# Fitting a minibinder to an Ogr/Delta-type zinc finger protein

How can a small helical protein cover a surface where aromatic rings, prolines and methionines lie among polar side chains and exposed backbone? Burying the oily groups is generally favorable, but any polar group buried with them needs a new partner in place of water. Here the surface belongs to a bacterial zinc finger Ogr/Delta-type domain-containing protein, and the binder has 64 residues.

Target sequence: MLEEQTICSDDVTICPHCNQRMKKWRVPDFSTWSADYFYVCFNDSCPYFVKGWEHMEKTMQQHTSYRHHYDPSRGVCGPLPVYSKTALRGDIIEE

Starting binder: GNISVEEILEALRNKGPREALRLLMRAMKSGDSSEEFIELMDALAIRYGEEFDEVFREIIRENQ

Co-folded model of the target and the binder:
């Protein structure tokens, strides 16, 4: 499966594609996701995100990309699709 | 495409979030997506995150 290509890094809070520390992203209370938060790579220079735009256009005919994320409630990593550079940024937890 | 934000919202009410998300993704597949559609997709993907994950995986499988 597509998600099988993405394996969590040894430190699940570090993006395996750009080696930058990810940010906690608050899953809003109204969301149907059951997790309280994800770790999400918000590095706009991350090669995964940067190359994702072309990949999604070629394979799915979608103008979208994805960011690497870790879901601690399920213990899985994978792509989190985004339709803009600003998607999700309103719920970043800054510590 | 020819579909409006209002029609997507009607699909949400009448058919549920999965069908609304699938319809919105098909409308945006043209590559000529308005800022209005992008904002709606961002909002619906968060509100119906579980449904979005399911629909996205289904669409990937359909294109393999």
């Amino acid at each position: 499966m597509l998600e099988e290509q993405t394996i969590c890094s040894d430190d699940v809070t570090i993006c395996p594609h750009c080696n930058q520390r990810m940010k906690k992203w608050r899953v809003p209370d109204f969301s149907t996701w059951s997790a309280d938060y994800f770790y999400v790579c918000f590095n706009d220079s991350c090669p995964y995100f940067v190359k994702g735009w072309e990949h999604m256009e070629k394979t799915m005919q979608q103008h979208t990309s994805y960011r690497h994320h870790y879901d601690p409630s399920r213990g899985v990593c994978g792509p989190l699709p985004v339709y803009s550079k600003t998607a999700l940024r309103g719920d970043i937890i800054e510590e | 495409g020819n579909i409006s934000v209002e029609e997507i919202l009607e699909a949400l009410r009448n058919k549920g979030p999965r069908e609304a998300l699938r319809l919105l993704m098909r409308a945006m597949k043209s590559g000529d997506s308005s800022e209005e559609f992008i904002e709606l997709m961002d909002a619906l993907a968060i509100r119906y995150g579980e449904e979005f994950d399911e629909v996205f995986r289904e669409i990937i499988r359909e294109n393999q």

Every structure here is predicted and every binding outcome inferred from those predictions, with nothing measured. Each candidate carries mutations in the parent, meaning the best binder so far.

## R47I and Y48F

Problem: Do R47I and Y48F disrupt the binder's association with the target?

Solution: Yes, predicted association is severely disrupted. In the parent, R47 rests against target F30 and shares a backbone-to-backbone hydrogen bond with target T32, which the binder's loop residue Y48 only grazes. The candidate cannot be placed reliably, so contacts cannot assign blame. The parent stays.

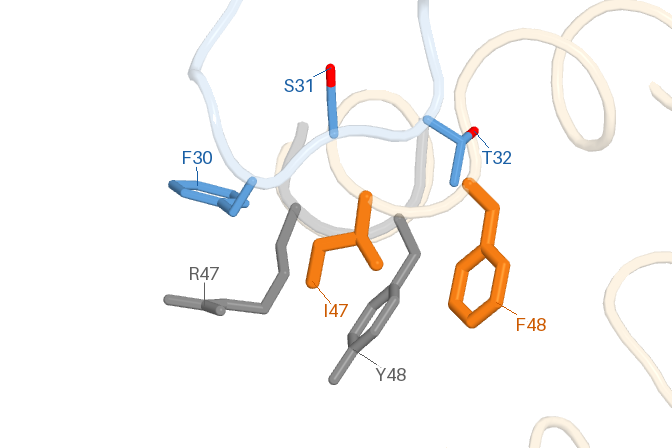
The R47I and Y48F sites near target F30, S31 and T32, with old side chains gray, new ones orange and target residues blue. In every panel, a dashed line is a polar contact in that particular model; the description keeps to bonds found in a majority of the models.

## R47I

Problem: Does R47I alone make the binder hold the target more tightly than the parent does?

Solution: No, far less tightly in the prediction. Isoleucine removes the charge and long, flexible chain beside target F30, and no dependable binding arrangement emerges. In this parent, that is enough to do harm without Y48F, and the mutation is dropped.

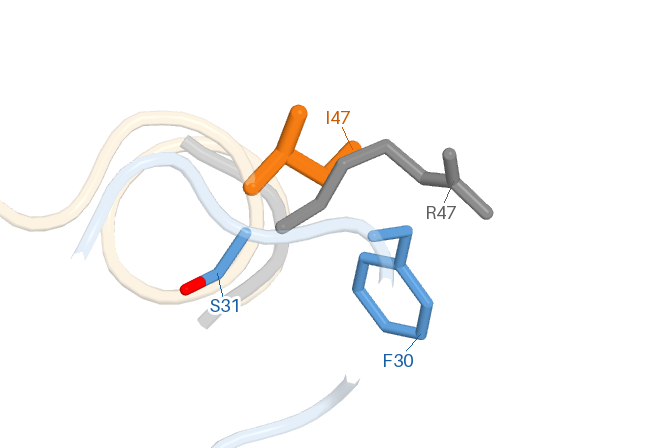
R47I beside target F30 and S31.

## Y48E

Problem: Does Y48E weaken or strengthen the association?

Solution: It greatly weakens predicted association and is discarded. Binder Y48 has only a glancing contact with target T32, yet the candidate's placement becomes uncertain. The ring may support the binder's own loop in a way that charged glutamate cannot.

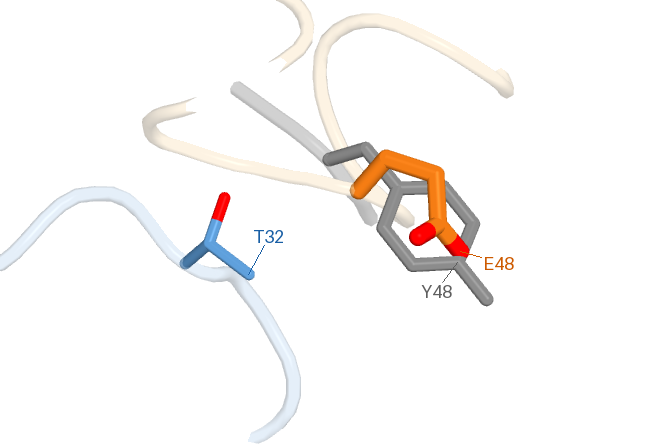
Y48E, overlaid on the parent's pose, near target T32.

## G49L

Problem: Is G49L something I'd regret ordering, binding-wise?

Solution: Probably; predicted binding gets much worse, so the parent stands. Binder G49 begins helix 4, its backbone hydrogen bonding to target T32 and W33. Leucine's branched side chain may crowd this close approach, though there is no trustworthy model of the candidate complex to confirm it.

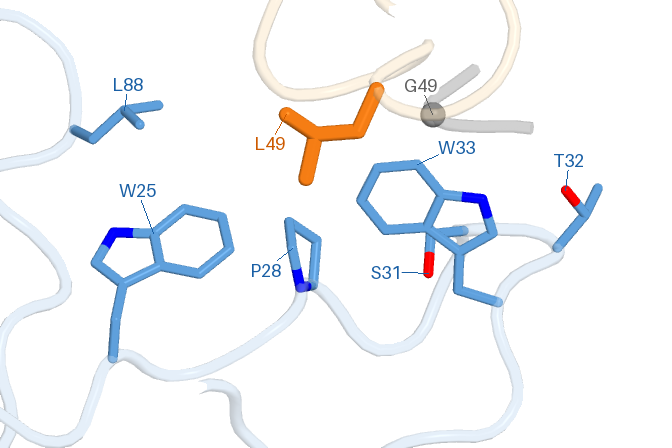
G49L with target W25, P28, S31, T32, W33 and L88.

## Y48Q and R57K

Problem: Do Y48Q and R57K disrupt the association?

Solution: Yes, modelled association suffers badly, and neither is kept. The binder again loses its ring at 48, while shorter lysine replaces an arginine that forms a salt bridge with target E3. With the candidate's position unresolved, the fate of that bridge is unknown, and either mutation could be responsible.

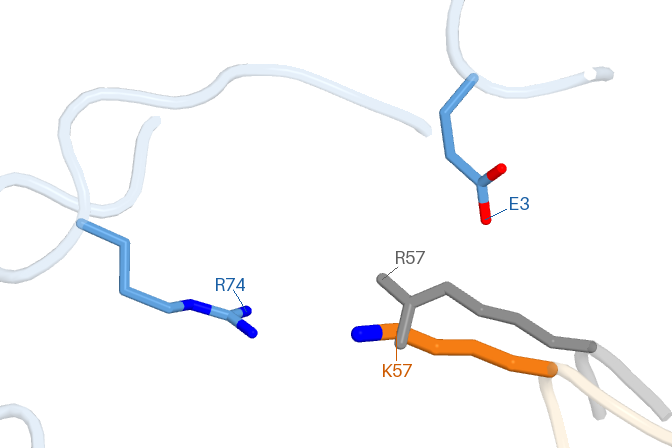
R57K, overlaid on the parent's pose, with target E3 and R74.

## E51Q

Problem: Does the E51Q candidate bind more tightly than the parent?

Solution: No, it is predicted to bind far less tightly and is set aside. Binder E51 touches and hydrogen bonds to target T32. Glutamine has a similar shape, yet yields no reliable pose. Perhaps the negative charge strengthens that bond or stabilizes the start of helix 4.

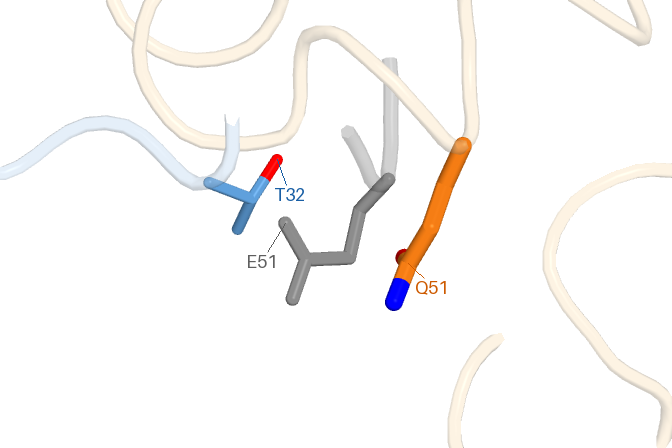
E51Q next to target T32.

## F52M and I60F

Problem: Do F52M and I60F weaken or strengthen the association?

Solution: Neither; predicted association is about the same, and the parent remains. Binder M52 lies against target P81 and Y83, as phenylalanine does. Binder F60 keeps the contact with target M60 and adds target L2. Both swaps preserve nonpolar packing, which may explain their tolerance.

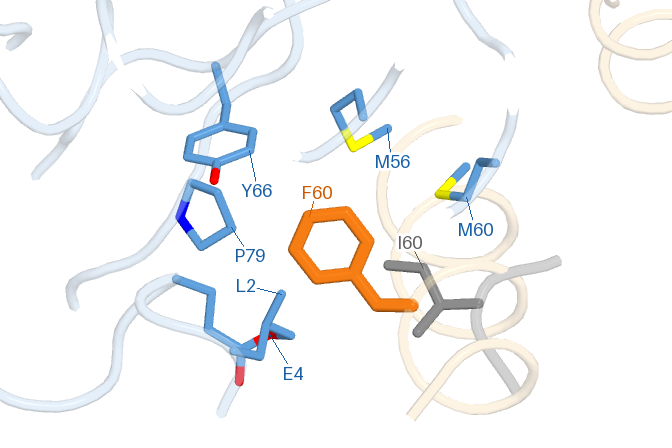
I60F among target residues including L2, M56 and M60.

## I59P and N63D

Problem: Would I regret ordering I59P with N63D?

Solution: Not really; expected binding is essentially unchanged, though the pair is not adopted. Binder I59 and N63 both lean on target M60. Afterward, proline merely brushes target M1 and aspartate has no lasting partner. New contacts may compensate: binder F56 meets target L2, and binder R57 hydrogen bonds to the backbone of target P79.

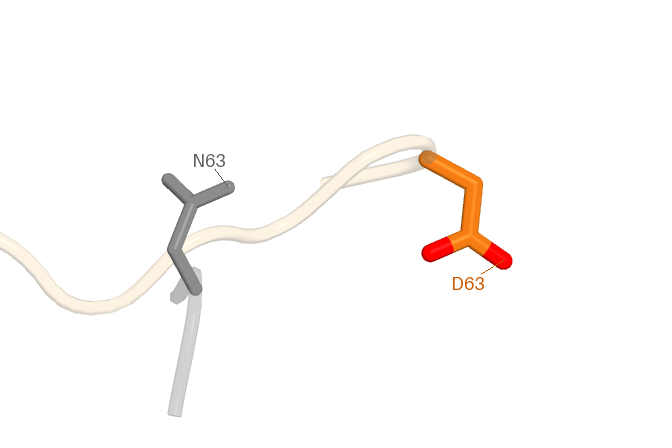
N63D, with the old binder overlaid on the new pose and no target residue near enough to draw.

## M25L and E50Q

Problem: Do M25L and E50Q disrupt the association?

Solution: Yes, computed association is heavily disrupted, and both are dropped. In the parent, the M25 backbone bonds to target Q62, while E50 lies against target T32 and W33 and bonds to T32 through its backbone. The candidate has no well-defined placement. Losing an acid early in helix 4 echoes E51Q, but M25L could also contribute.

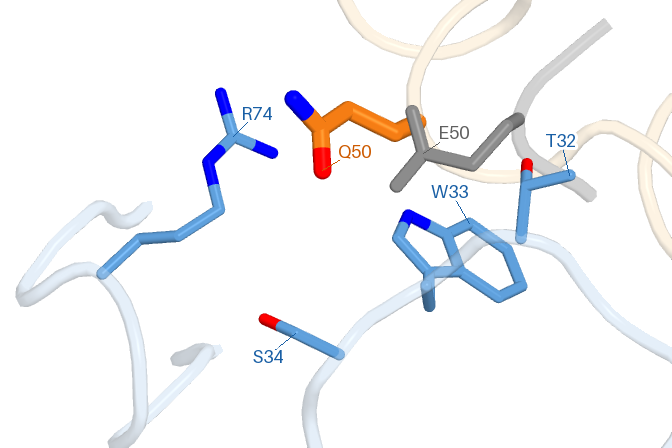
E50Q with target T32, W33, S34 and R74.

## G49P and F52H

Problem: Does the candidate with G49P and F52H bind more tightly than the parent?

Solution: Yes, it is predicted to bind more tightly, and it becomes the parent. Binder P49 packs against target W33, replacing glycine's backbone bonds to target T32 and W33. Binder H52 retains the packing against target P81 and Y83 and adds a hydrogen bond to Y83.

The whole binder shifts. Its F56 reaches target Q62 and T64, and its N63 bonds to the backbone of target M60. Binder M25 and R47 lose their backbone bonds, and binder M28 leaves target Y83. Compact proline often suits the start of a helix and may fit where leucine does not, while histidine offers a ring with polar atoms. Neither mutation is tested alone.

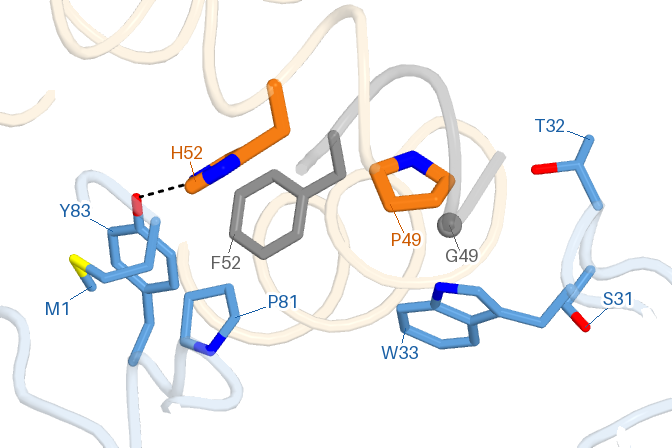
F52H and G49P with target residues including T32, W33, P81 and Y83.

## F37M and R47I

Problem: Do F37M and R47I weaken or strengthen the association?

Solution: They strengthen it in the prediction, and both carry forward. Binder position 37 makes no persistent target contact before or after, and I47 sits against target F30 as arginine does. Binder M28 regains target Y83, while binder I46 gains a backbone bond to target W33 and loses target P28.

R47I alone is damaging in the starting binder, so context matters. The shifted pose may accommodate isoleucine, or F37M may adjust the binder's internal packing.

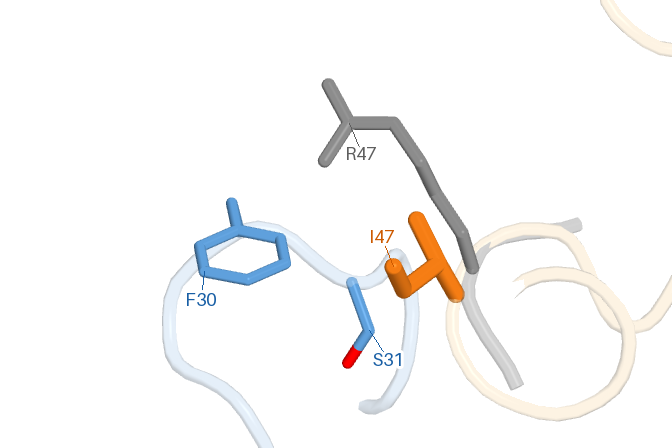
R47I near target F30 and S31.

## A45G and F56Y

Problem: Are A45G and F56Y mutations I'd regret ordering?

Solution: Probably; modelled binding gets far worse, and the parent is retained. Binder A45 skims target P81 and Y83, and binder F56 nestles against target M56, Q62 and T64. Glycine could loosen helix 3, or tyrosine could bury an unpaired hydroxyl. The candidate's pose is too uncertain to distinguish these ideas.

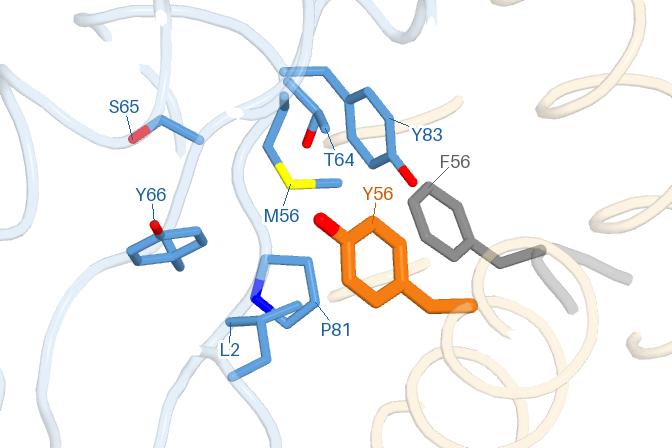
F56Y among target residues including M56, T64, Y66 and P81.

## R57K and N63Y

Problem: Do R57K and N63Y disrupt the association?

Solution: No, predicted association is about unaffected, and the parent stays. Lysine gives up the contact of binder R57 with target L2. Tyrosine only grazes target Q61, losing asparagine's hydrogen bonds to that residue and the target M60 backbone. These contacts appear dispensable.

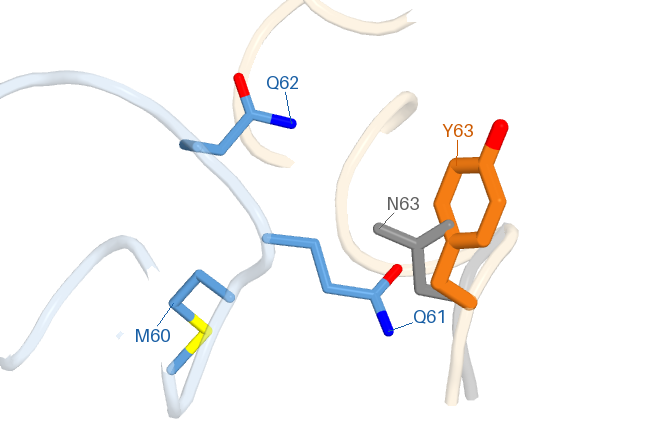
N63Y beside target M60, Q61 and Q62.

## I46V

Problem: Does the I46V candidate bind more tightly than the parent?

Solution: Yes, more tightly by prediction, making it the new parent. Binder I46 contacts target W25, L80 and L88. Valine, one carbon smaller, keeps W25 and L88 and exchanges L80 for target P28 and W33. Its backbone hydrogen bond moves from target W33 to S31. The shorter branch probably settles more comfortably among these nonpolar rings.

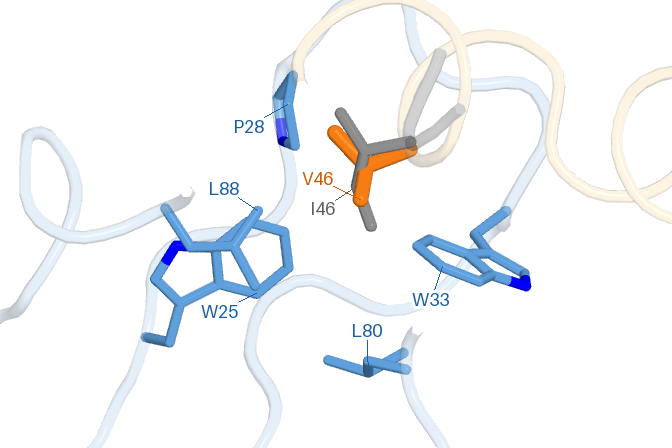
I46V with target W25, P28, W33, L80 and L88.

## V46W and I60V

Problem: Do V46W and I60V weaken or strengthen the association?

Solution: They sharply weaken computed association and are discarded. Tryptophan reaches target L80 and V82 and bonds to the target P81 backbone, but loses valine's packing against target P28 and W33. Binder V60 still touches target M60, whose backbone bond with binder N63 disappears. The bulky ring may displace the binder, although I60V could share the blame.

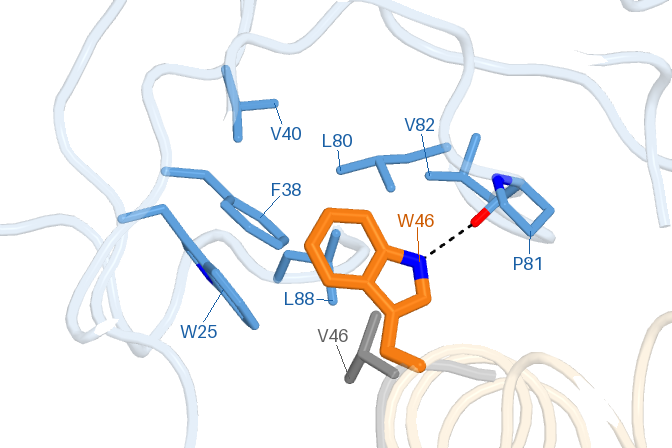
V46W among target residues including W25, L80, P81, V82 and L88.

## D42S and I47L

Problem: Would I regret ordering D42S with I47L, as far as binding goes?

Solution: Probably; expected binding is much worse, so neither is kept. Binder D42 rests on target Y83 and A87 and hydrogen bonds to target S84 and the Y83 backbone. Binder I47 covers target F30, its backbone bonding to target T32. Serine may be too short for aspartate's bonds, or leucine's different branching may disturb the fit; no credible pose is available to check.

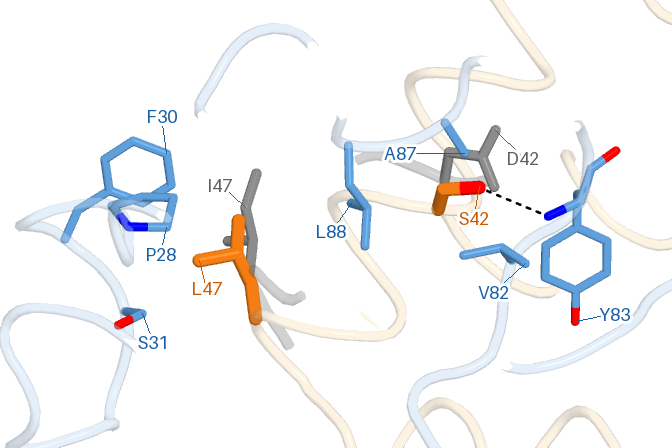
D42S and I47L with target residues including F30, Y83 and A87.

## I38L and N63S

Problem: Do I38L and N63S disrupt the association?

Solution: No, modelled association is roughly unchanged, and the parent stands. Binder L38 keeps target Y83 and adds target H63, while serine loses asparagine's bonds to target M60 and Q61. Binder M25 and M28 pick up target Q62, but binder V46 leaves target W33 and L88. Gains and losses may cancel.

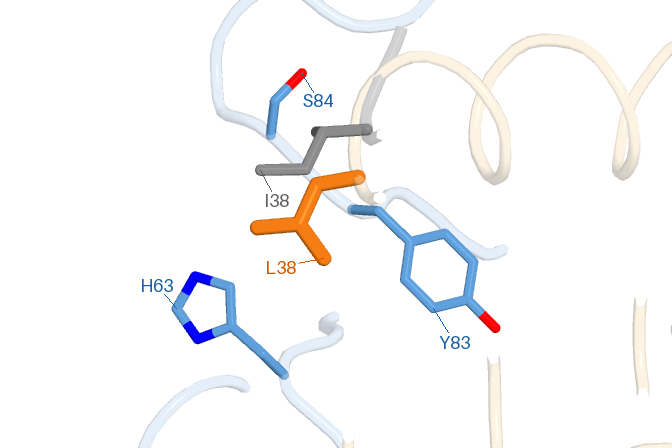
I38L near target H63, Y83 and S84.

## V46K

Problem: Does the V46K candidate bind more tightly than the parent?

Solution: No, it is predicted to bind less tightly, so valine stays. Lysine preserves the contacts with target W25, P28, L88 and S31 but loses target W33, while binder F56 gains target M1. Lysine's hydrocarbon stem can pack here, but its charge is probably costly in such oily surroundings.

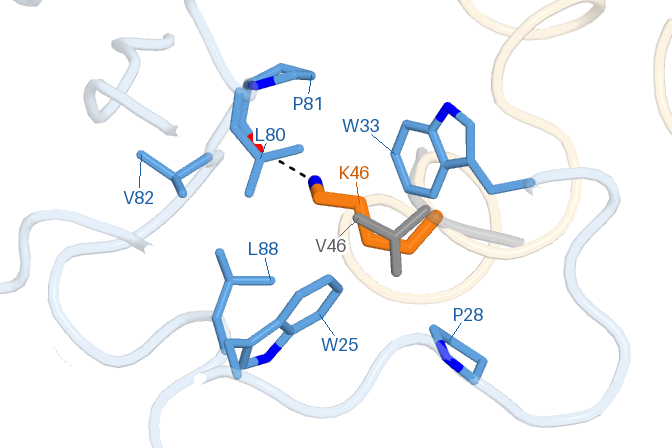
V46K among target residues including W25, P28, W33 and L88.

## F37M, I46V, R47I, G49P and F52H together

The best design overall carries these mutations and is predicted to bind far better than the starting binder.

Final binder: GNISVEEILEALRNKGPREALRLLMRAMKSGDSSEEMIELMDALAVIYPEEHDEVFREIIRENQ

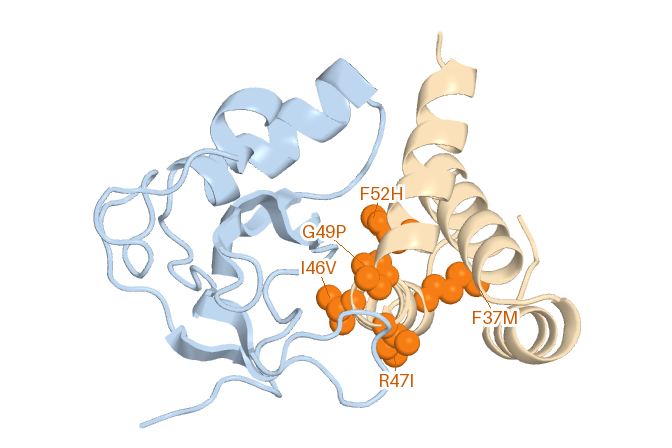
The whole final complex, with the target pale blue, the binder pale orange and side chains that differ from the start as orange spheres.

## What this target wants from a binder

The predictions favor a small nonpolar side chain at binder position 46, facing target W25, P28, W33 and L88. Valine does better than isoleucine or lysine, and the candidate containing tryptophan fares poorly. Nearby, binder I47 covers target F30 and binder P49 meets target W33, although I47 is favored only in the company of M37, P49 and H52.

Target Y83 is the other focus, surrounded by the binder's nonpolar M28, I38 and M41 and hydrogen bonded by its D42 and H52. Farther along helix 4, hydrophobic binder residues F56 and I60 cover target M56 and M60 respectively, while binder position 63 tolerates varied side chains.

The predictions argue against bulk or positive charge at binder 46 and, in the starting binder, against Y48E, G49L and E51Q. They also disfavor A45G with F56Y and D42S with I47L, without separating either pair. Above all, they favor a close fit where the binder turns from helix 3 into helix 4, against the target loop running from P28 to W33.